User: The target is a BLUF domain-containing protein from an unclassified Sphingomonas, and the starting design is a 73-residue minibinder.

Target sequence: MPIHLIVYASRSLIPPAYAALEISDIVTKSVERNGRLGISGALLYTEDQRFAQALEGDVGSVNDVMASIRRDARHTQIVMLYDGPMQGRYFPDWSLAYQGNAPAIDQAIRSAEYEVALPSTRALSELLGMMVRLVRQP

Starting design: MKRRRRKLAKNEYRFTSDSGIDIYAERVDSKNNGKPNAVILLARQPPNASEEVQELYLEMIQEAFRTMRRLKQ

Backbone model:
Amino acid sequence: MPIHLIVYASRSLIPPAYAALEISDIVTKSVERNGRLGISGALLYTEDQRFAQALEGDVGSVNDVMASIRRDARHTQIVMLYDGPMQGRYFPDWSLAYQGNAPAIDQAIRSAEYEVALPSTRALSELLGMMVRLVRQP
Amino acid sequence: MKRRRRKLAKNEYRFTSDSGIDIYAERVDSKNNGKPNAVILLARQPPNASEEVQELYLEMIQEAFRTMRRLKQ
Repeated sequence: MPIHLIVYASRSLIPPAYAALEISDIVTKSVERNGRLGISGALLYTEDQRFAQALEGDVGSVNDVMASIRRDARHTQIVMLYDGPMQGRYFPDWSLAYQGNAPAIDQAIRSAEYEVALPSTRALSELLGMMVRLVRQP
Repeated sequence: MKRRRRKLAKNEYRFTSDSGIDIYAERVDSKNNGKPNAVILLARQPPNASEEVQELYLEMIQEAFRTMRRLKQ
């Protein structure tokens, strides 16, 4: 089965005081759906009010979930960083939802957004690599 | 009236340090026996943390994730 990957970044509209509750709500509601649909990935939420998310799975399922994400009022200014086929999964066994304030993660998201207007994919690869490293241990 | 401390459930993890790192993790399993299961990380370090504290912060995020993966339900 071919794997489709979407990676996007966006700006959070969630008031910071409610962020932990809202992230928990997002994950709790999506675990059943994504498990049923075979969707895996990582969700990053940062102190500077940014989301970045990787979603992988069957192309129909990933597109349906992305449509829901586009309608979600808790964020805006969605930038598609990648939308296309992949040879395999980055997150085959586990998904991650991260809420935190690591500056390296903030910078990786900003760099990937900036690079979307350029011919380079180096920043996207670094962002994906950071997401994978958070879930994998050597 | 005294506030009660909440005890961690078996699917939860908490790490705190004197330097101000605070990491909470929760494992959420799919009810359909499907994959992938999920780990939620809520992780903070003090603003303007030293490089040493920032390195520990990232290491402990990874440790929290590993701990959650190894749980049995």

How does the binder sit?

Reply: Its fourth strand pairs with a target strand, through backbone hydrogen bonds from binder Asn37, Val39, Leu41 and Ala43 to target Ser95, Ala97 and Gln99. The binder's helix adds a second surface, where Tyr57 hydrogen-bonds to target Tyr98 and Asn101, and Phe65 rests on target Trp94, Leu96 and Val135. All structures and binding effects here come from calculation, not experiment.

User: What does Asp29→Leu do to the binder?

Reply: Computed binding goes down sharply. Asp29 lies in a binder loop and only grazes target Val31 and Trp94, yet the variant cannot be placed reliably on the target. Such faint contacts don't explain the loss. The starting design remains the incumbent, the best so far and the base for the next mutation.

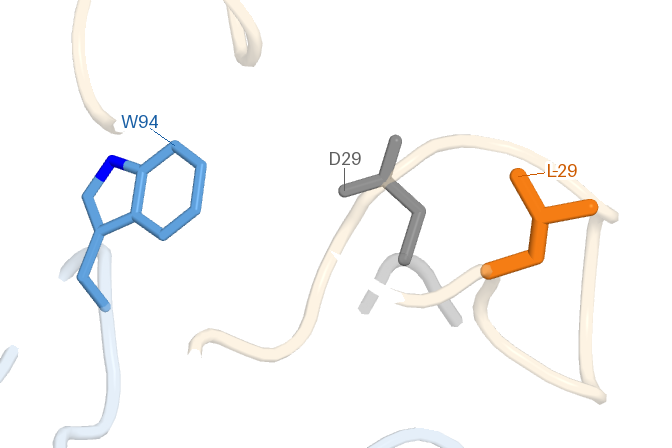
Asp29→Leu overlaid on the earlier pose near target Trp94, with the old side chain gray, the new one orange and target residues blue. Each close-up shows one of several predicted models, with close polar atoms joined by dashes; the discussion ignores those that don't recur across predictions.

User: What about Ala38→Tyr?

Reply: It comes out far ahead in the prediction and becomes the incumbent. On the binder's pairing strand, alanine hardly reaches the target. Tyrosine lies against target Val31, Ser95 and Leu96 and hydrogen-bonds to Asn34. The ring probably fills space between the target's helix and strand while its hydroxyl finds a polar partner, outweighing a lost contact between binder Ile61 and target Tyr98.

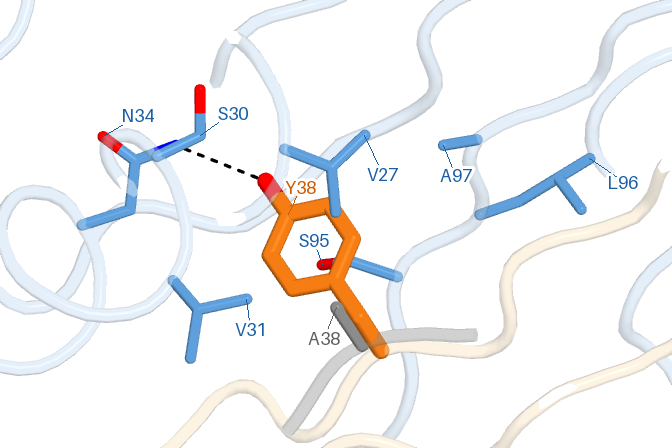
Ala38→Tyr among target Val31, Asn34, Ser95 and Leu96.

User: How does Arg44→Gln/Gln54→Asn/Arg69→Leu fare?

Reply: The calculation strongly disfavors it. In the incumbent, Arg44 forms a salt bridge with target Glu47, Gln54 brushes target Pro103, and Arg69 lies on target Trp94 while hydrogen-bonding to the Val135 backbone. The variant has no dependable bound structure. Removing the arginines' polar interactions may be the cause, but no single mutation can be blamed.

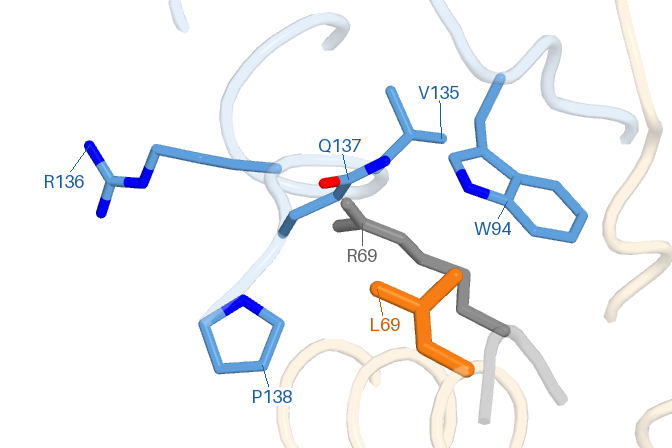
Arg69→Leu near target Trp94 and Val135.

User: And Tyr57→Ile?

Reply: It is predicted to be very damaging, and its placement is uncertain. From the binder's helix, Tyr57 hydrogen-bonds to target Tyr98 and Asn101 and leans on Ala102. A shorter, branched isoleucine probably cannot match the reach and flat surface of an aromatic ring.

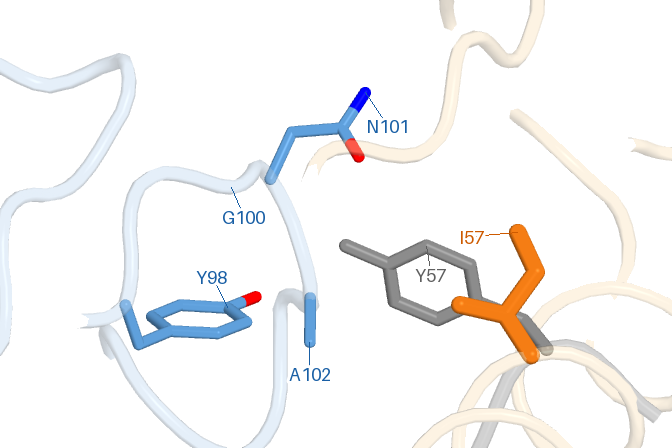
Tyr57→Ile overlaid on the earlier pose, beside target Tyr98, Asn101 and Ala102.

User: What happens with Leu42→Phe?

Reply: Computed binding goes up, and the mutation is kept. At this strand position, leucine contacts target Gln99, whereas phenylalanine also reaches Ala20 and Ile23 on the target's helix. The larger ring seems to cover that nonpolar patch better, although several other contacts shift too.

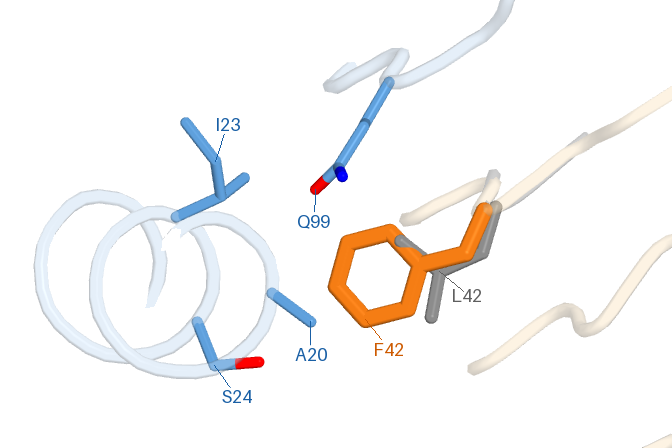
Leu42→Phe beside target Ala20, Ile23 and Gln99.

User: What about Gly34→Leu/Asn37→His/Ile61→Leu?

Reply: The combination is predicted to improve binding and becomes the incumbent. In the binder's loop, Leu34 meets target Gly35 and Arg36, where glycine had no lasting contact. On the strand, His37 keeps asparagine's contacts with target Trp94 and Ser95 and adds a backbone hydrogen bond with Asp93. On the helix, Leu61 retains target Tyr98 and gains Leu134. Longer strand pairing and added packing could both help, but their contributions can't be separated.

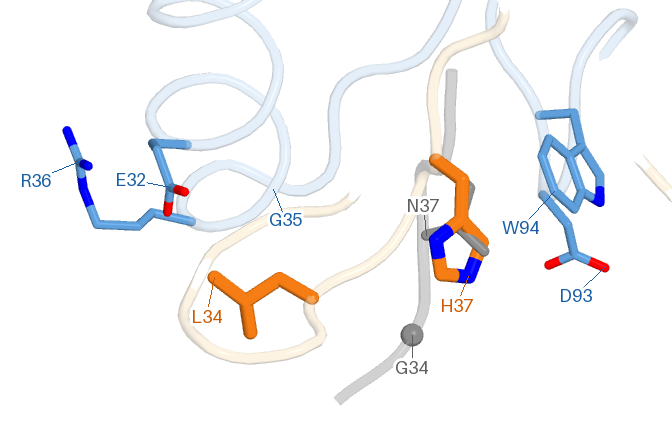
Asn37→His/Gly34→Leu near target Gly35, Arg36, Asp93 and Trp94.

User: And Gln54→Asn by itself?

Reply: It is predicted to be tolerated, with no clear gain, so the incumbent keeps Gln54. Either amide touches target Pro103 from the binder's helix, while binder Tyr57 trades a hydrogen bond to target Tyr98 for packing against Asn101. This hints that the arginine mutations drove the earlier triple's loss, though the background has since changed.

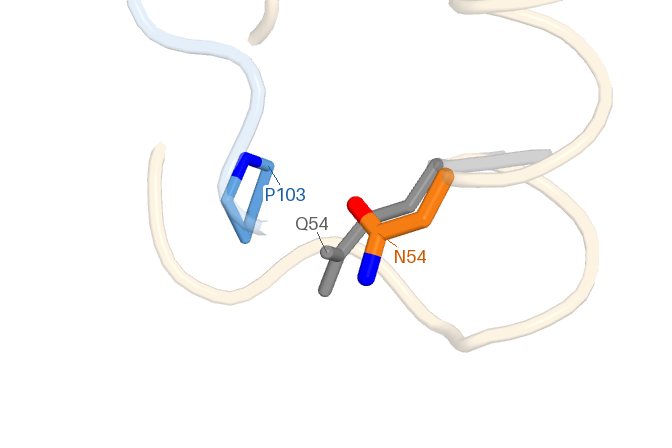
Gln54→Asn next to target Pro103.

User: How does Pro36→Ala/Gln45→Met/Arg66→Lys do?

Reply: It comes out far behind in the prediction, with no trustworthy pose. The incumbent's Pro36 nestles against target Ile39, Ser40 and Asp93 through Ser95, its Gln45 backbone bonds to target Asn101, and its Arg66 touches target Gln137. Proline may shape the loop leading into the pairing strand, but this variant doesn't isolate its role.

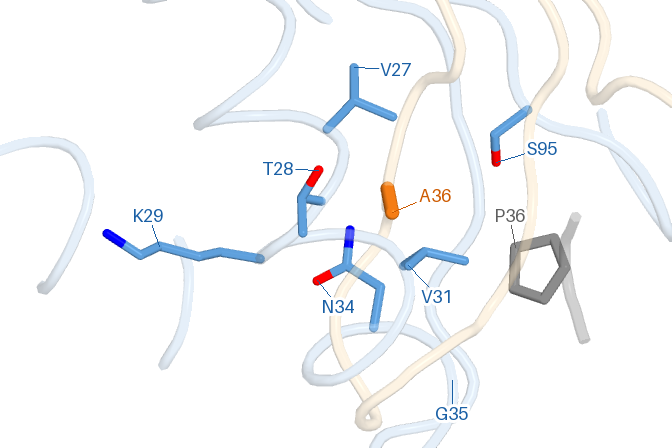
Pro36→Ala overlaid on the earlier pose, with target Val31, Asn34, Gly35 and Ser95.

User: What about Ser30→Arg/Val39→Ile/Ala43→Leu?

Reply: This set is predicted to impair binding severely, leaving the bound arrangement unresolved. Binder Ser30 only skims target Val31 and Glu32, but Val39 and Ala43 pair with the target's strand, and Val39 also abuts target Trp94. Larger side chains might crowd that pairing, though any of the three could be responsible.

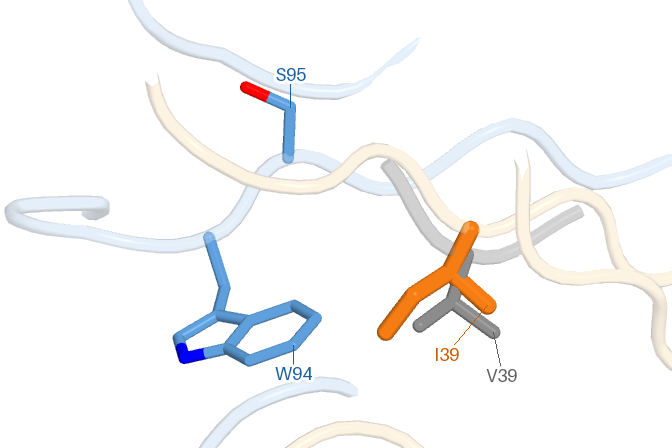
Val39→Ile overlaid on the earlier pose, beside target Trp94 and Ser95.

User: And Asp29→Leu/Arg66→Asn/Thr67→Val?

Reply: The calculation favors it, and all three mutations carry forward. Binder Leu29 now rests on target Trp94. On the binder's helix, Asn66 exchanges arginine's contact with target Gln137 for a hydrogen bond to the Arg136 backbone, while position 67 still has no consistent partner. Elsewhere, binder Glu55 gains a salt bridge with target Arg133 and binder Leu58 meets target Met130 and Arg133, as a few other contacts drop out.

Asp29→Leu alone was strongly disfavored in the starting design, so its effect appears to depend on the surrounding sequence.

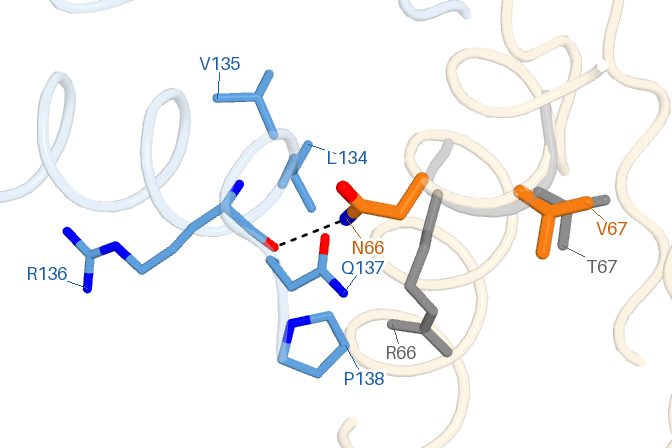
Arg66→Asn/Thr67→Val near target Arg136 and Gln137.

User: What does Val28→Gln/Leu58→Val/Leu61→Glu do?

Reply: Computed binding goes down steeply, and no convincing complex emerges. In the incumbent, Val28 touches target Val27 and Val31, Leu58 touches target Met130 and Arg133, and Leu61 touches target Tyr98 and Leu134. Putting polar or charged groups against largely nonpolar surfaces, while shortening another side chain, is probably costly.

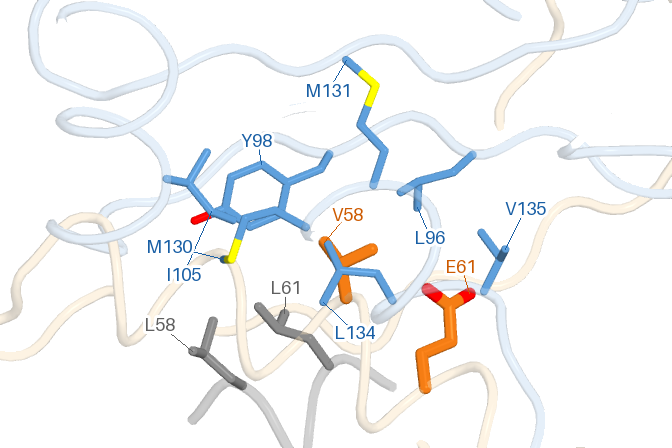
Leu58→Val/Leu61→Glu overlaid on the earlier pose, near target Tyr98, Met130 and Leu134.

User: How about Val28→Ile/Ile40→Phe/Tyr57→Phe?

Reply: It comes out about level in the prediction, so the incumbent stays. Binder Phe40 adds target Ile23 and Gln99 to isoleucine's contacts, but binder Phe42 loses Ile23, and binder Ile28 loses target Val27. Phe57 keeps its contact with target Ala102 without the hydrogen bonds to Asn101. Gains and losses may cancel. Compared with Tyr57→Ile, this suggests that the ring matters more than the hydroxyl.

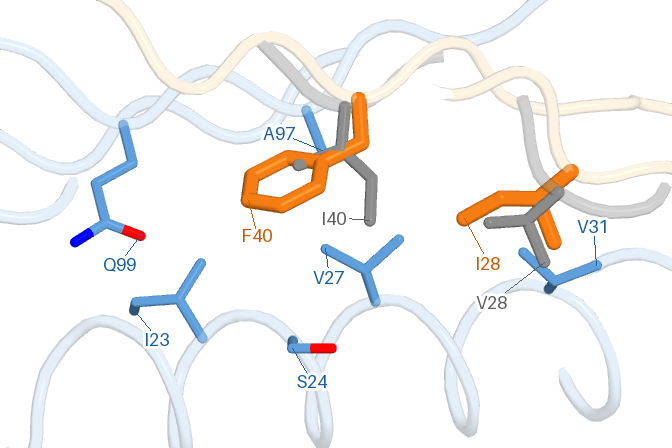
Ile40→Phe/Val28→Ile among target Ile23, Val27, Val31 and Gln99.

User: And Leu29→Val/Val39→Tyr/Phe42→Thr?

Reply: It is heavily disfavored by the calculation, even though binder Tyr39 preserves the strand pairing and adds target Val135. Val29 scarcely reaches target Trp94, and Thr42 gives up target Ala20 and Ile23. Binder Val28 and Leu34 also lose contacts with that target helix, so poorer coverage of the helix is a plausible cause.

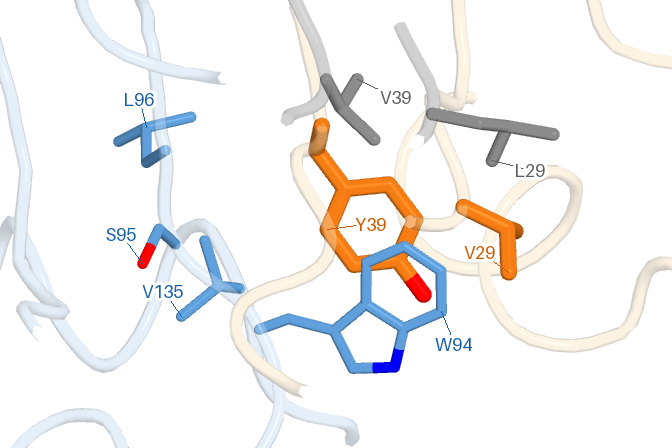
Val39→Tyr/Leu29→Val near target Trp94 and Val135.

User: What happens with Glu59→Asp?

Reply: Computed binding is essentially unchanged, and Glu59 stays. On the binder's helix, glutamate has only marginal contact with target Arg133, while aspartate forms a salt bridge with it. The attraction may do little more than repay the cost of displacing water from the charges.

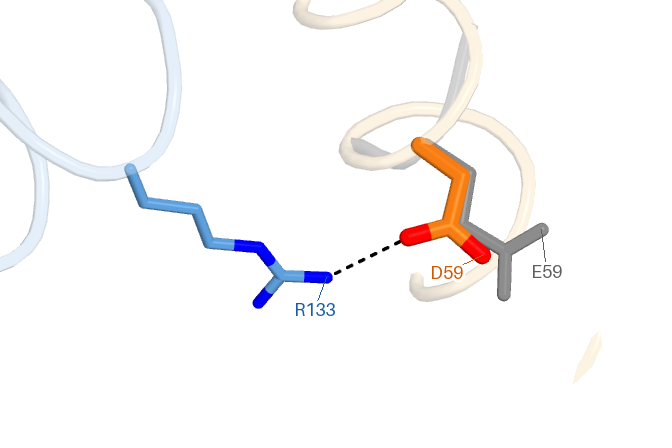
Glu59→Asp beside target Arg133.

User: How does Val28→Ala/Tyr57→Asn/Leu61→Tyr fare?

Reply: It is predicted to be highly damaging, with a pose too uncertain to interpret. Alanine trims the side chain that met target Val27 and Val31, asparagine removes the ring beside target Asn101 and Ala102, and tyrosine adds bulk where leucine met target Tyr98 and Leu134. Lost packing, crowding or both could be at work.

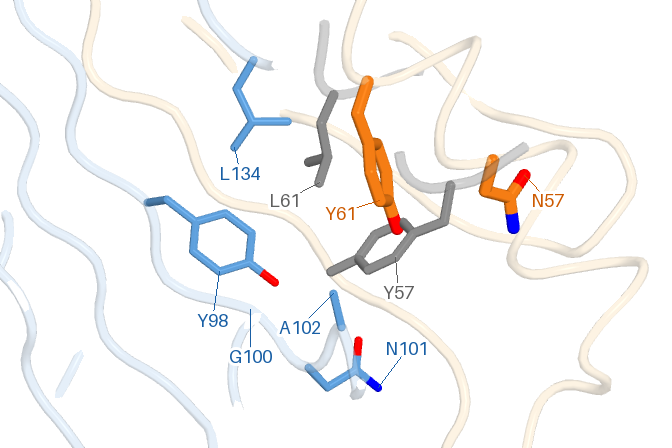
Leu61→Tyr/Tyr57→Asn overlaid on the earlier pose, near target Tyr98, Asn101 and Leu134.

User: What about Gln62→Ile?

Reply: Computed binding goes down a long way, and the variant has no reliable placement. From the binder's helix, Gln62 hydrogen-bonds to the backbone of target Arg133 and Arg136 and touches Leu134 and Pro138. Isoleucine's side chain cannot make those bonds, which probably anchor the end of the target's last helix.

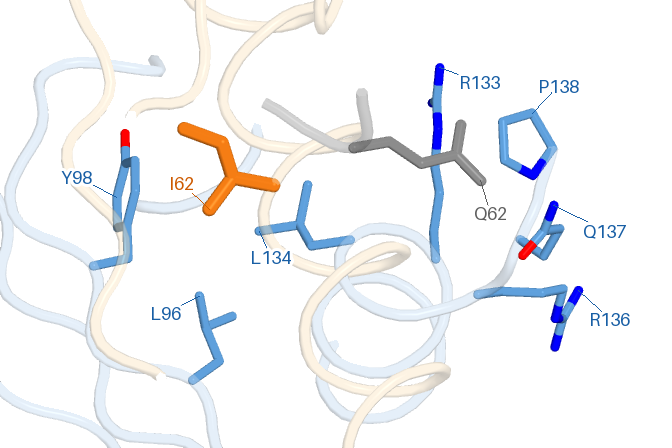
Gln62→Ile overlaid on the earlier pose, among target Arg133, Leu134, Arg136 and Pro138.

User: And Leu29→Trp?

Reply: It is predicted to be tolerated without advantage, so Leu29 remains. Both side chains lie against target Trp94. Binder Ser30 and Lys31 gain contacts with target Val31 and Glu32, but binder Pro36 loses Trp94, so the larger ring seems just to redistribute the loop's interactions.

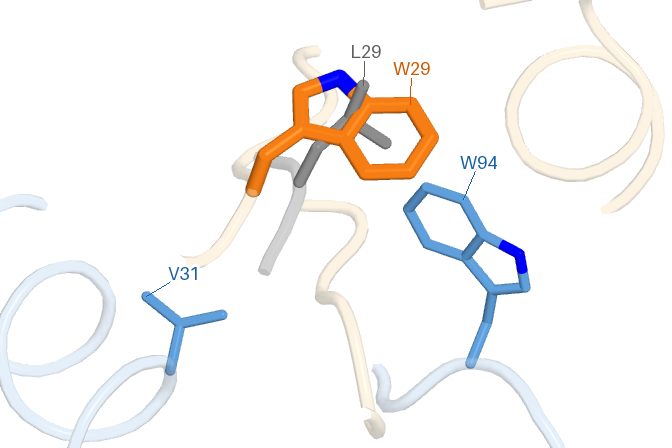
Leu29→Trp near target Val31 and Trp94.

User: What does Tyr38→Met do?

Reply: It comes out behind in the prediction, and Tyr38 stays. Methionine still reaches target Val27, Val31 and Ser95, but loses Ser30, Leu96 and the hydrogen bond to Asn34. A flexible nonpolar chain apparently replaces only part of what tyrosine supplies.

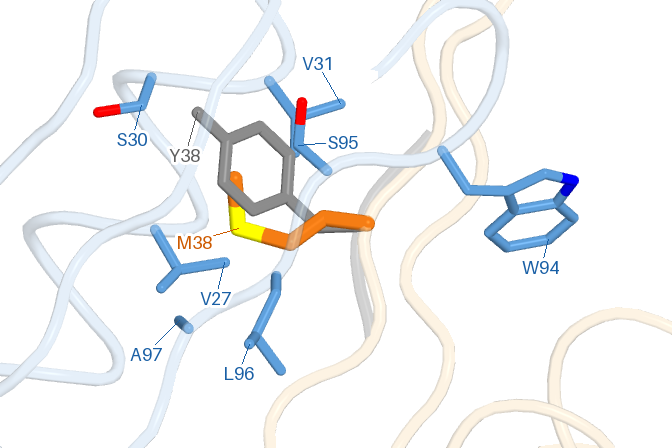
Tyr38→Met among target Val27, Ser30, Val31, Ser95 and Leu96.

User: Which design is best overall, and what does this target want from a binder?

Reply: The best carries Asp29→Leu/Gly34→Leu/Asn37→His/Ala38→Tyr/Leu42→Phe/Ile61→Leu/Arg66→Asn/Thr67→Val. Its computed binding is far above that of the start, and its interface is modelled with confidence.

Final design: MKRRRRKLAKNEYRFTSDSGIDIYAERVLSKNNLKPHYVILFARQPPNASEEVQELYLEMLQEAFNVMRRLKQ

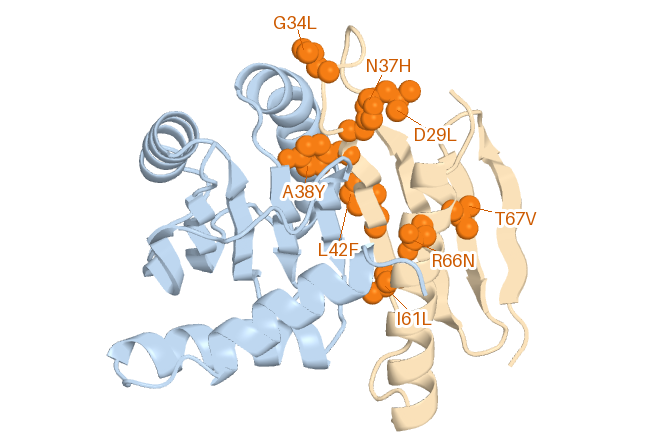
The final complex, with the target pale blue, the binder pale orange and side chains that differ from the start as orange spheres.

The predictions favor a binder strand, residues 37 to 43, paired with target Asp93 through Gln99, with aromatic side chains reaching the neighboring target helix. Binder Tyr38 and Phe42 have the clearest support, since each improves computed binding as a single mutation. On the binder's helix, the predictions favor an aromatic ring at 57 and a hydrogen-bonding glutamine at 62.

More tentatively, the combined mutations support nonpolar side chains at binder positions 28, 58 and 61, and keeping Pro36, Val39, Ala43, Arg44 and Arg69. Positions 54 and 59 accept conservative swaps, and in the final background position 29 takes leucine or tryptophan.

The calculations argue against giving up the rings at 38, 42 and 57, removing the amide at 62, or placing polar groups on the nonpolar patches. Added bulk at 39, 43 or 61 also appears only in disfavored variants, and an extra contact does not by itself raise predicted binding.